# Designing a minibinder for the ribonuclease P protein

The target is the ribonuclease P protein component from Anaerolineae.

Target sequence: MNRKFHLTQSRDFARVKSNHQTIHHSLVVMVYARNELDYSRAAIVASKKIGNAVIRNRARRRIRGCLSGLWVNIKPGWDFIFYARQRVVDAQFSEIQNAILHLLEEAGAL

Starting binder: MSIREVIEKALKLERDKGIDAEVYVLDALIGRLSLSELIGILYYLSEVGDVSGKSDEEIDEIVEKALEIIQ

The two are predicted to dock like this:
């Protein structure tokens, strides 16, 4: 089964206002909304408080890795924004993945 | 508050009080912007970096550029 993981550019997201919601976690904030596609999409933003561009790129890559591991379990039809907070720098991979899993469960996206 | 006023307040609070302006903007504008606009603004604010020490004029310039992302 080939469910495509998309890191998407801002221009690819819906440009009309939609009913989107947010769930906060100390490591990551998740914005989510239904889309009209038969697959889900995600964007990852790193907080400026994380550090310079190199450090922020690393944080984004770590969150991408967590999402890649969870993607098969994520329901289709969702757009997500994952905002990495400063504390993510000091977190273990498993802590980030558990945070994202919790957020997805709370949103009903699993 | 207008979208301009939200972004301006967020940046001034970050400069003056150390709050996370990106989270403030996210929470205040979540139901008022499209996801495309929100991610664009968040990306821009991330690239601007630390606003401590910036003048009110410098903050205003950042706000104007952020608003260009909306249209």
């Amino acid at each position: 089964m080939n469910r495509k993981f998309h890191l998407t550019q801002s221009r690819d997201f819906a440009r009309v206002k939609s009913n989107h919601q947010t769930i906060h976690h100390s490591l990551v904030v998740m914005v989510y909304a239904r889309n009209e596609l038969d697959y889900s999409r995600a964007a990852i933003v790193a907080s400026k408080k994380i550090g310079n561009a190199v450090i922020r790129n690393r944080a984004r890559r770590r969150i991408r890795g967590c999402l890649s591991g969870l993607w098969v379990n994520i329901k289709p039809g969702w757009d997500f924004i994952f905002y990495a907070r400063q504390r993510v720098v000091d977190a273990q991979f498993s802590e980030i993945q558990n945070a994202i899993l919790h957020l997805l469960e709370e949103a009903g996206a699993l | 508050m207008s979208i301009r006023e939200v972004i301006e307040k967020a940046l001034k609070l970050e400069r003056d009080k150390g709050i996370d302006a990106e989270v403030y903007v996210l929470d205040a504008l979540i139901g008022r912007l499209s996801l495309s606009e929100l991610i664009g603004i968040l990306y821009y604010l991330s690239e601007v970096g630390d606003v401590s020490g910036k003048s009110d004029e410098e903050i205003d310039e950042i706000v104007e550029k952020a608003l260009e992302i909306i249209q």

Every structure and outcome here is a computed prediction, not a measurement.

## 1. E22V + L26M

In the binder's second helix, E22 lies against target K48 and Y83, hydrogen-bonding to both, while L26 meets target V29 and V31. If E22V + L26M were the only change, would predicted binding stay the same?

Result: No, it is predicted to decrease. No reliable binding arrangement emerges. Valine cannot make glutamate's side-chain hydrogen bonds, but either replacement could be responsible.

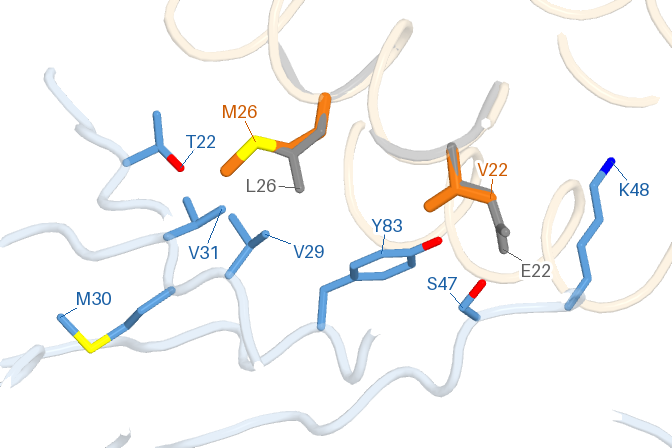
E22V + L26M overlaid on the earlier pose near target V29, V31, K48 and Y83, with old side chains gray, new ones orange and target residues blue. Only one of the repeated predictions is pictured each time, with dashes for its possible hydrogen bonds; only those that persist from model to model count as bonds in the text.

## 2. S34I

Binder S34 sits in a loop against target R15. Would S34I be expected to loosen the binder's grip?

Result: Yes, the predicted grip loosens. The binder's placement becomes uncertain; perhaps a bulky, branched side chain suits this loop less than small, polar serine.

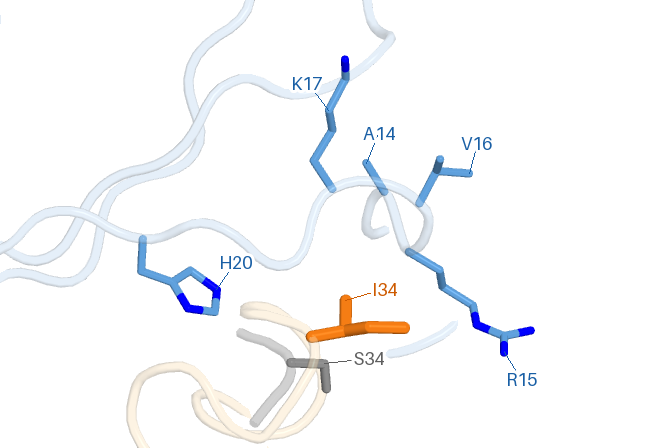
S34I near target R15, V16 and K17.

## 3. G40H

G40, in the binder's third helix, only grazes target S10. Would G40H be predicted to outcompete the working design, still the starting sequence?

Result: No, it would plausibly lose. The model cannot place it with confidence, possibly because there is little room for a ring here.

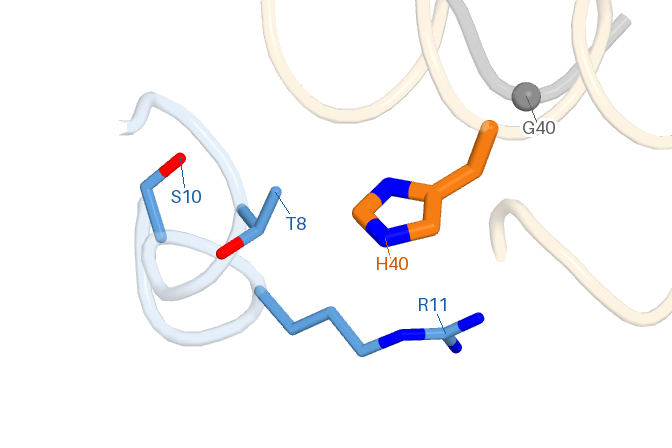
G40H near target T8, S10 and R11.

## 4. E47R

Farther along that helix, binder E47 forms a salt bridge with target R56. Would E47R hurt modelled binding?

Result: Yes, it is predicted to hurt. The new contacts are uncertain, but two arginines would likely repel where opposite charges attract.

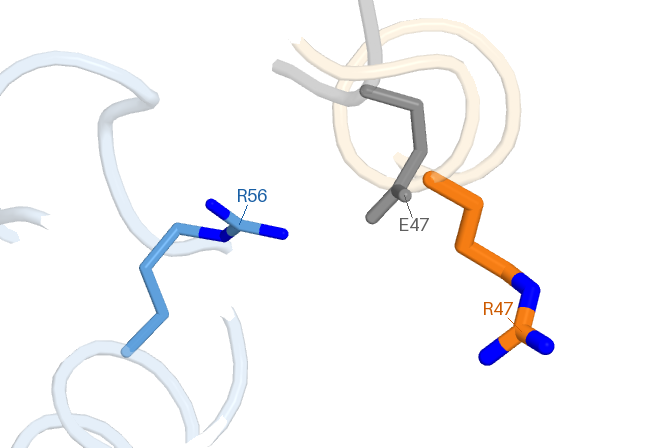
E47R beside target R56.

## 5. L26F

Binder L26 rests on the hydrophobic target strand residues V29 and V31. Does L26F give better predicted affinity than the working design has?

Result: No, predicted affinity is poorer. No dependable pose appears, suggesting that being hydrophobic is not enough and shape matters too.

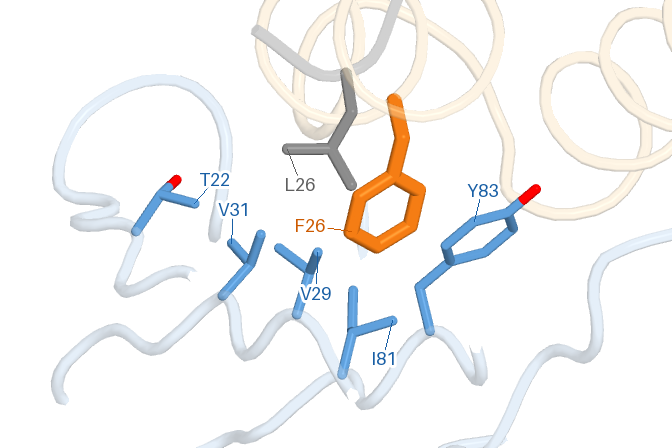
L26F near target V29, V31, I81 and Y83.

## 6. D20E

Binder loop residue D20 touches target K49 and hydrogen-bonds to target Y83. With D20E as the sole difference, would computed binding remain the same?

Result: No, it is predicted to increase greatly. E20 keeps the hydrogen bond and trades the K49 contact for packing against Y83 and a salt bridge with target R85. The extra methylene probably brings the charge within reach of that arginine. D20E enters the working design.

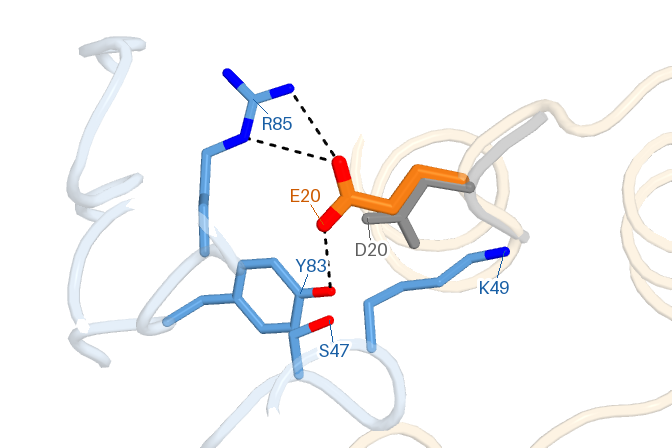
D20E among target K49, Y83 and R85.

## 7. A21G + L35M

Binder A21, in helix 2, has no consistent target contact; L35, in helix 3, nestles against target F13, H20, D79 and I81. Would A21G + L35M lose grip in the model?

Result: No, the predicted grip tightens. M35 keeps those neighbours and adds target V31, A33 and F80, while G21 still lacks a steady partner. Flexible methionine may fit this surface better, though neither replacement is tested alone. Both carry forward.

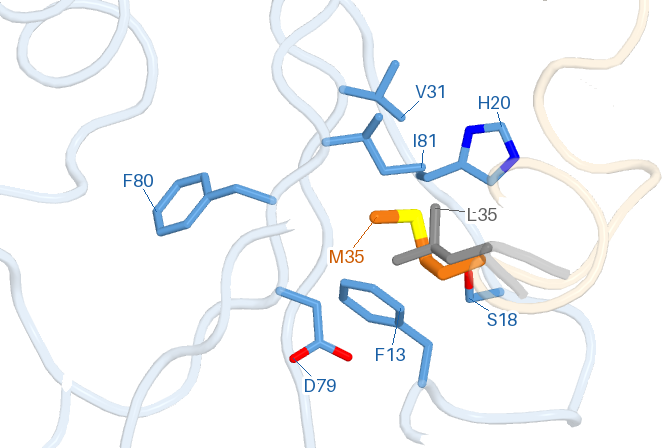
L35M among target F13, H20, V31, F80 and I81.

## 8. E20D

Binder E20 engages target Y83 and R85. Would the reversal E20D be expected to outcompete the working design?

Result: No, it is predicted to lose. D20 returns to target K49 and keeps the Y83 hydrogen bond, but the salt bridge disappears. Although contacts also shift elsewhere, this supports the idea that reach matters.

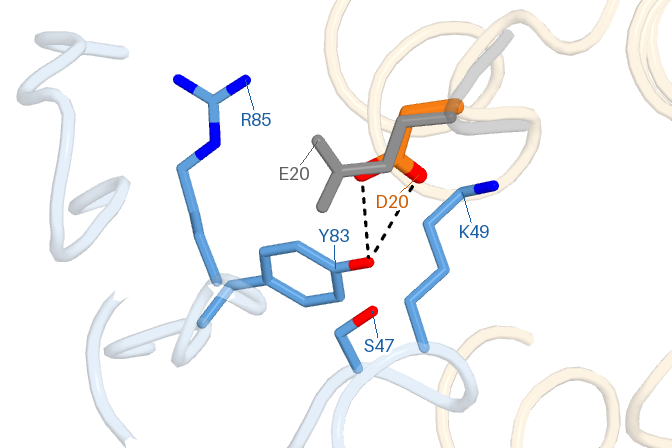
E20D among target K49, Y83 and R85.

## 9. L33N

Binder loop residue L33 hydrogen-bonds through its backbone to target H20. Would L33N hurt how the binder is predicted to stick?

Result: Yes, it is expected to hurt. N33 only brushes target K17, S18 and H20. Binder G31 takes over the H20 bond, and binder S36 loses contact with target A14 and R15. Leucine may help shape the loop, so even a backbone contact can depend on the side chain.

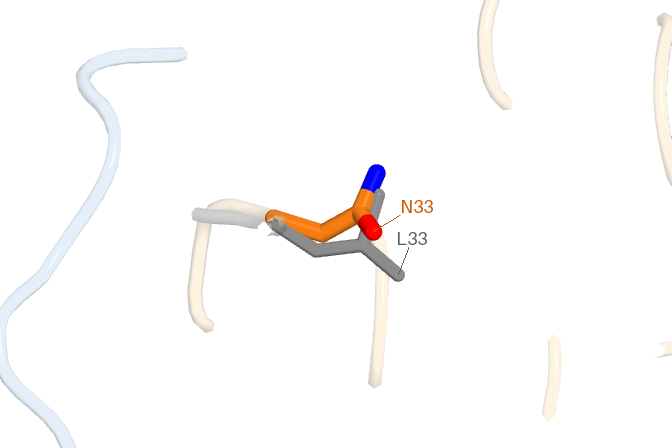
L33N, with no target residue near enough to draw.

## 10. L26F

In the working design, L26 now touches target Y83 as well as V29 and V31. Does L26F give better predicted affinity in this setting?

Result: No, predicted affinity is far poorer. Again the binder finds no convincing position, perhaps because the rigid ring crowds this patch.

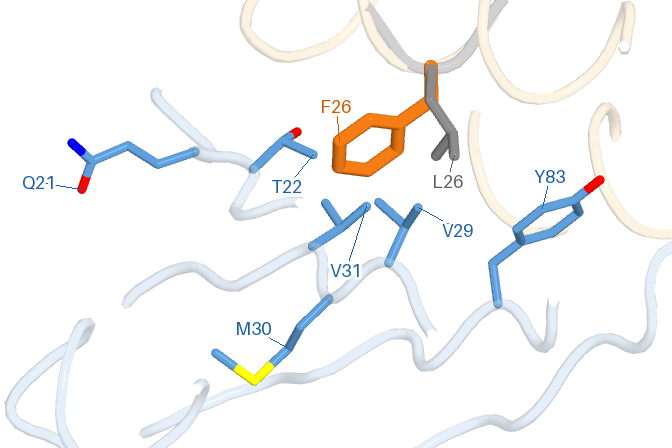
L26F overlaid on the earlier pose near target V29, V31 and Y83.

## 11. E20F

Binder E20 hydrogen-bonds to target Y83, lies against it and pairs with target R85. If E20F were the only difference, would modelled binding hold steady?

Result: No, it is predicted to fall sharply. The pose is unresolved. Phenylalanine can supply neither the hydrogen bond nor the charge, which likely explains the loss.

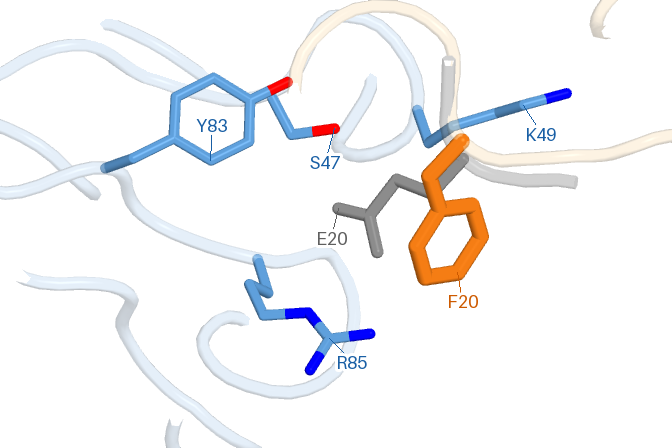
E20F near target Y83 and R85.

## 12. V23L

V23, in the binder's second helix, contacts target Y83. Would V23L loosen the computed grip?

Result: No, the predicted grip tightens. L23 retains Y83 and reaches target H24 and V29, while binder M35 gains a backbone hydrogen bond to target H20. Leucine's length probably fills space that valine leaves open, although some contacts elsewhere are lost. V23L joins the working design.

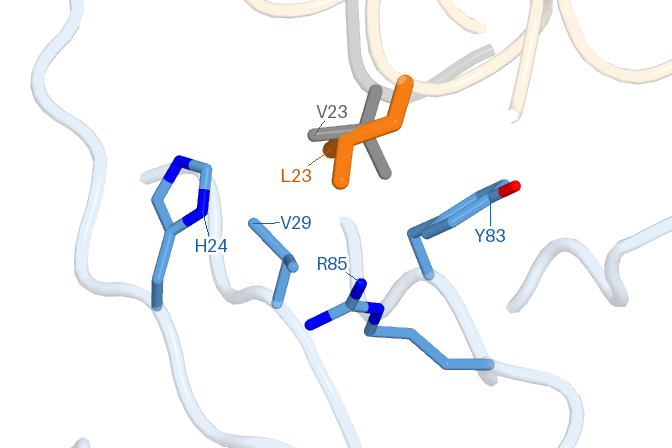
V23L among target H24, V29 and Y83.

## 13. L26K + E37N

Binder L26 covers target V29, V31 and Y83, whereas E37, in binder helix 3, has no regular target partner. Would L26K + E37N be predicted to outcompete the working design?

Result: No, it is expected to lose by a wide margin. No trustworthy pose results. Putting a charge on a hydrophobic patch is the likelier cause, but E37N may contribute.

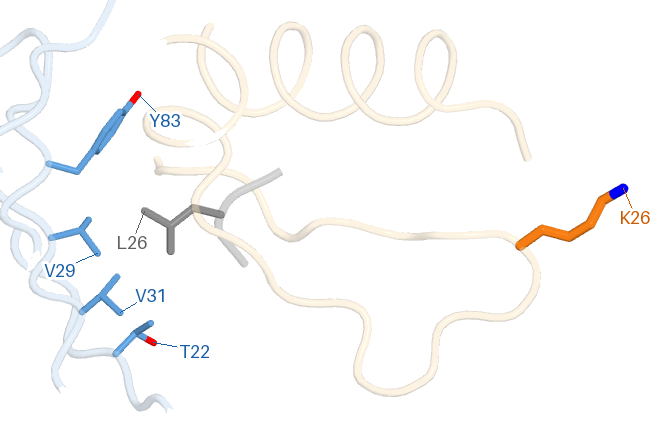
L26K overlaid on the earlier pose near target V29, V31 and Y83.

## 14. L23Y

Binder L23 sits against target H24, V29 and Y83. Would L23Y hurt predicted binding?

Result: Yes, it is predicted to hurt badly. Y23 hydrogen-bonds to target H24 and touches V29 and R85, but leaves Y83. Binder D27 loses its own bond to H24, and binder M35 its bond to target H20. The ring seems too large to fit without disturbing other contacts.

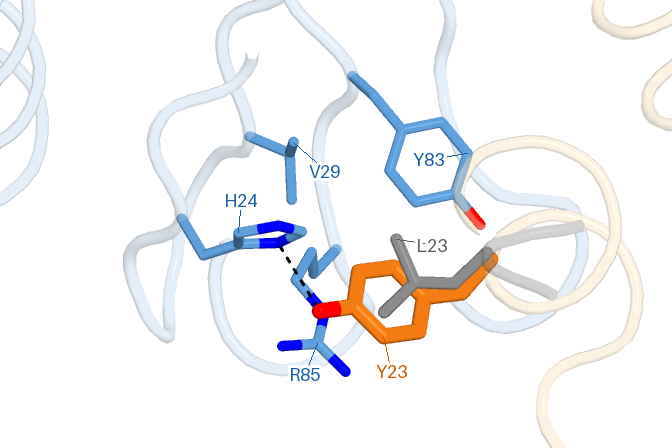
L23Y among target H24, V29, Y83 and R85.

## 15. I69E

I69, in the binder's fourth helix, makes no lasting target contact. Does I69E improve predicted affinity?

Result: No, predicted affinity is much poorer. E69 has no steady partner either, yet binder E22 loses target S47 and binder E14 stops packing against target K48. Contacts at position 69 do not explain this; the charge may unsettle the binder's own fold.

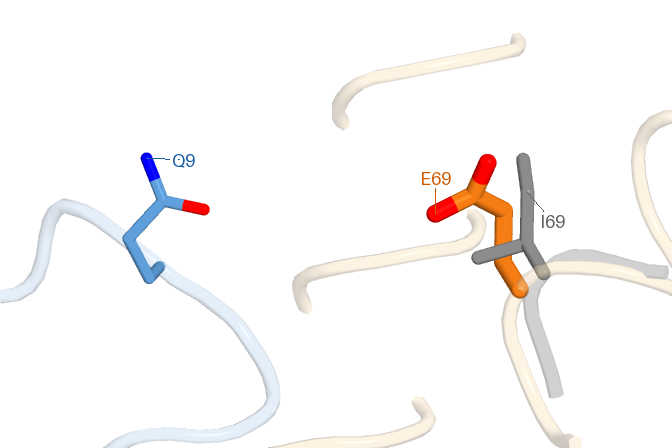
I69E with target Q9.

## 16. M35K

Binder M35 lies among target H20, V31, D79, F80 and I81. With M35K alone, would predicted binding be unchanged?

Result: No, it is predicted to drop steeply. K35 retains only I81 and forms no salt bridge with D79, while binder L26 loses target V29. Despite its similar length, charged lysine is probably a poor match for this partly hydrophobic site.

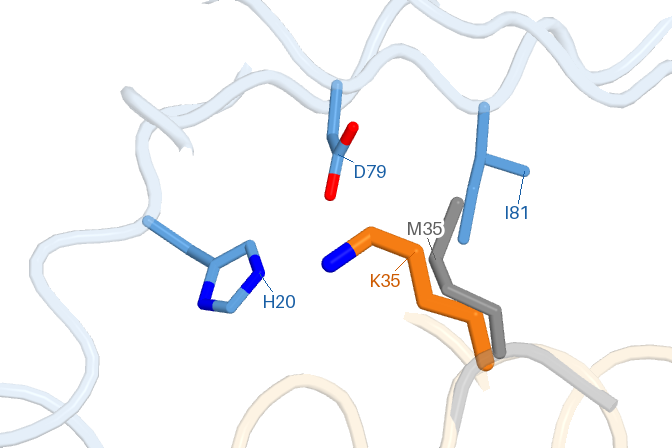
M35K near target H20, D79 and I81, with the old binder overlaid on the new pose.

## What the target wants

The best design carries D20E + A21G + V23L + L35M. It is predicted to bind far better than the start, with a confidently modelled interface.

Final binder: MSIREVIEKALKLERDKGIEGELYVLDALIGRLSMSELIGILYYLSEVGDVSGKSDEEIDEIVEKALEIIQ

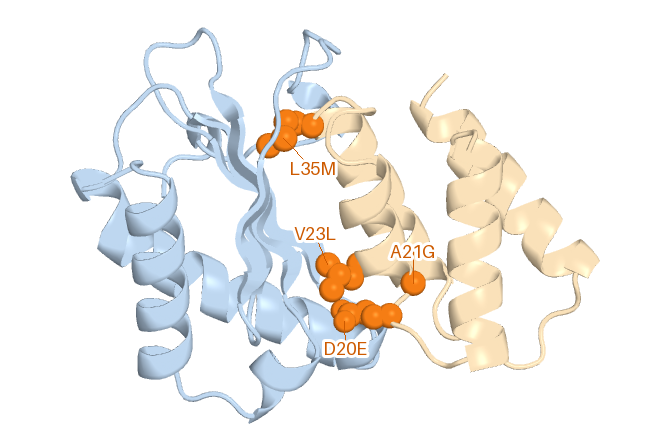
The final complex, target pale blue and binder pale orange, with side chains changed from the start as orange spheres.

The predictions favor medium-sized hydrophobic side chains over the target's strands: leucines at binder positions 23 and 26 against the patch of target V29, V31 and Y83, and methionine at 35, introduced alongside G21, against target V31, F80 and I81. Binder I30, L38, I39 and L42 extend this surface.

Around it, they favor well-placed acids, especially glutamate at binder position 20, which reaches target Y83 and R85. Binder E22 hydrogen-bonds to target S47, K48 and Y83, binder E14 pairs with target K48, and binder D27 bonds to target H24.

They disfavor the aromatic replacements tried at binder positions 20, 23 and 26, lysine at 35 and charge reversal at 47. They also favor keeping binder L33, S34, G40 and I69, even though these contribute little side-chain contact to the final interface.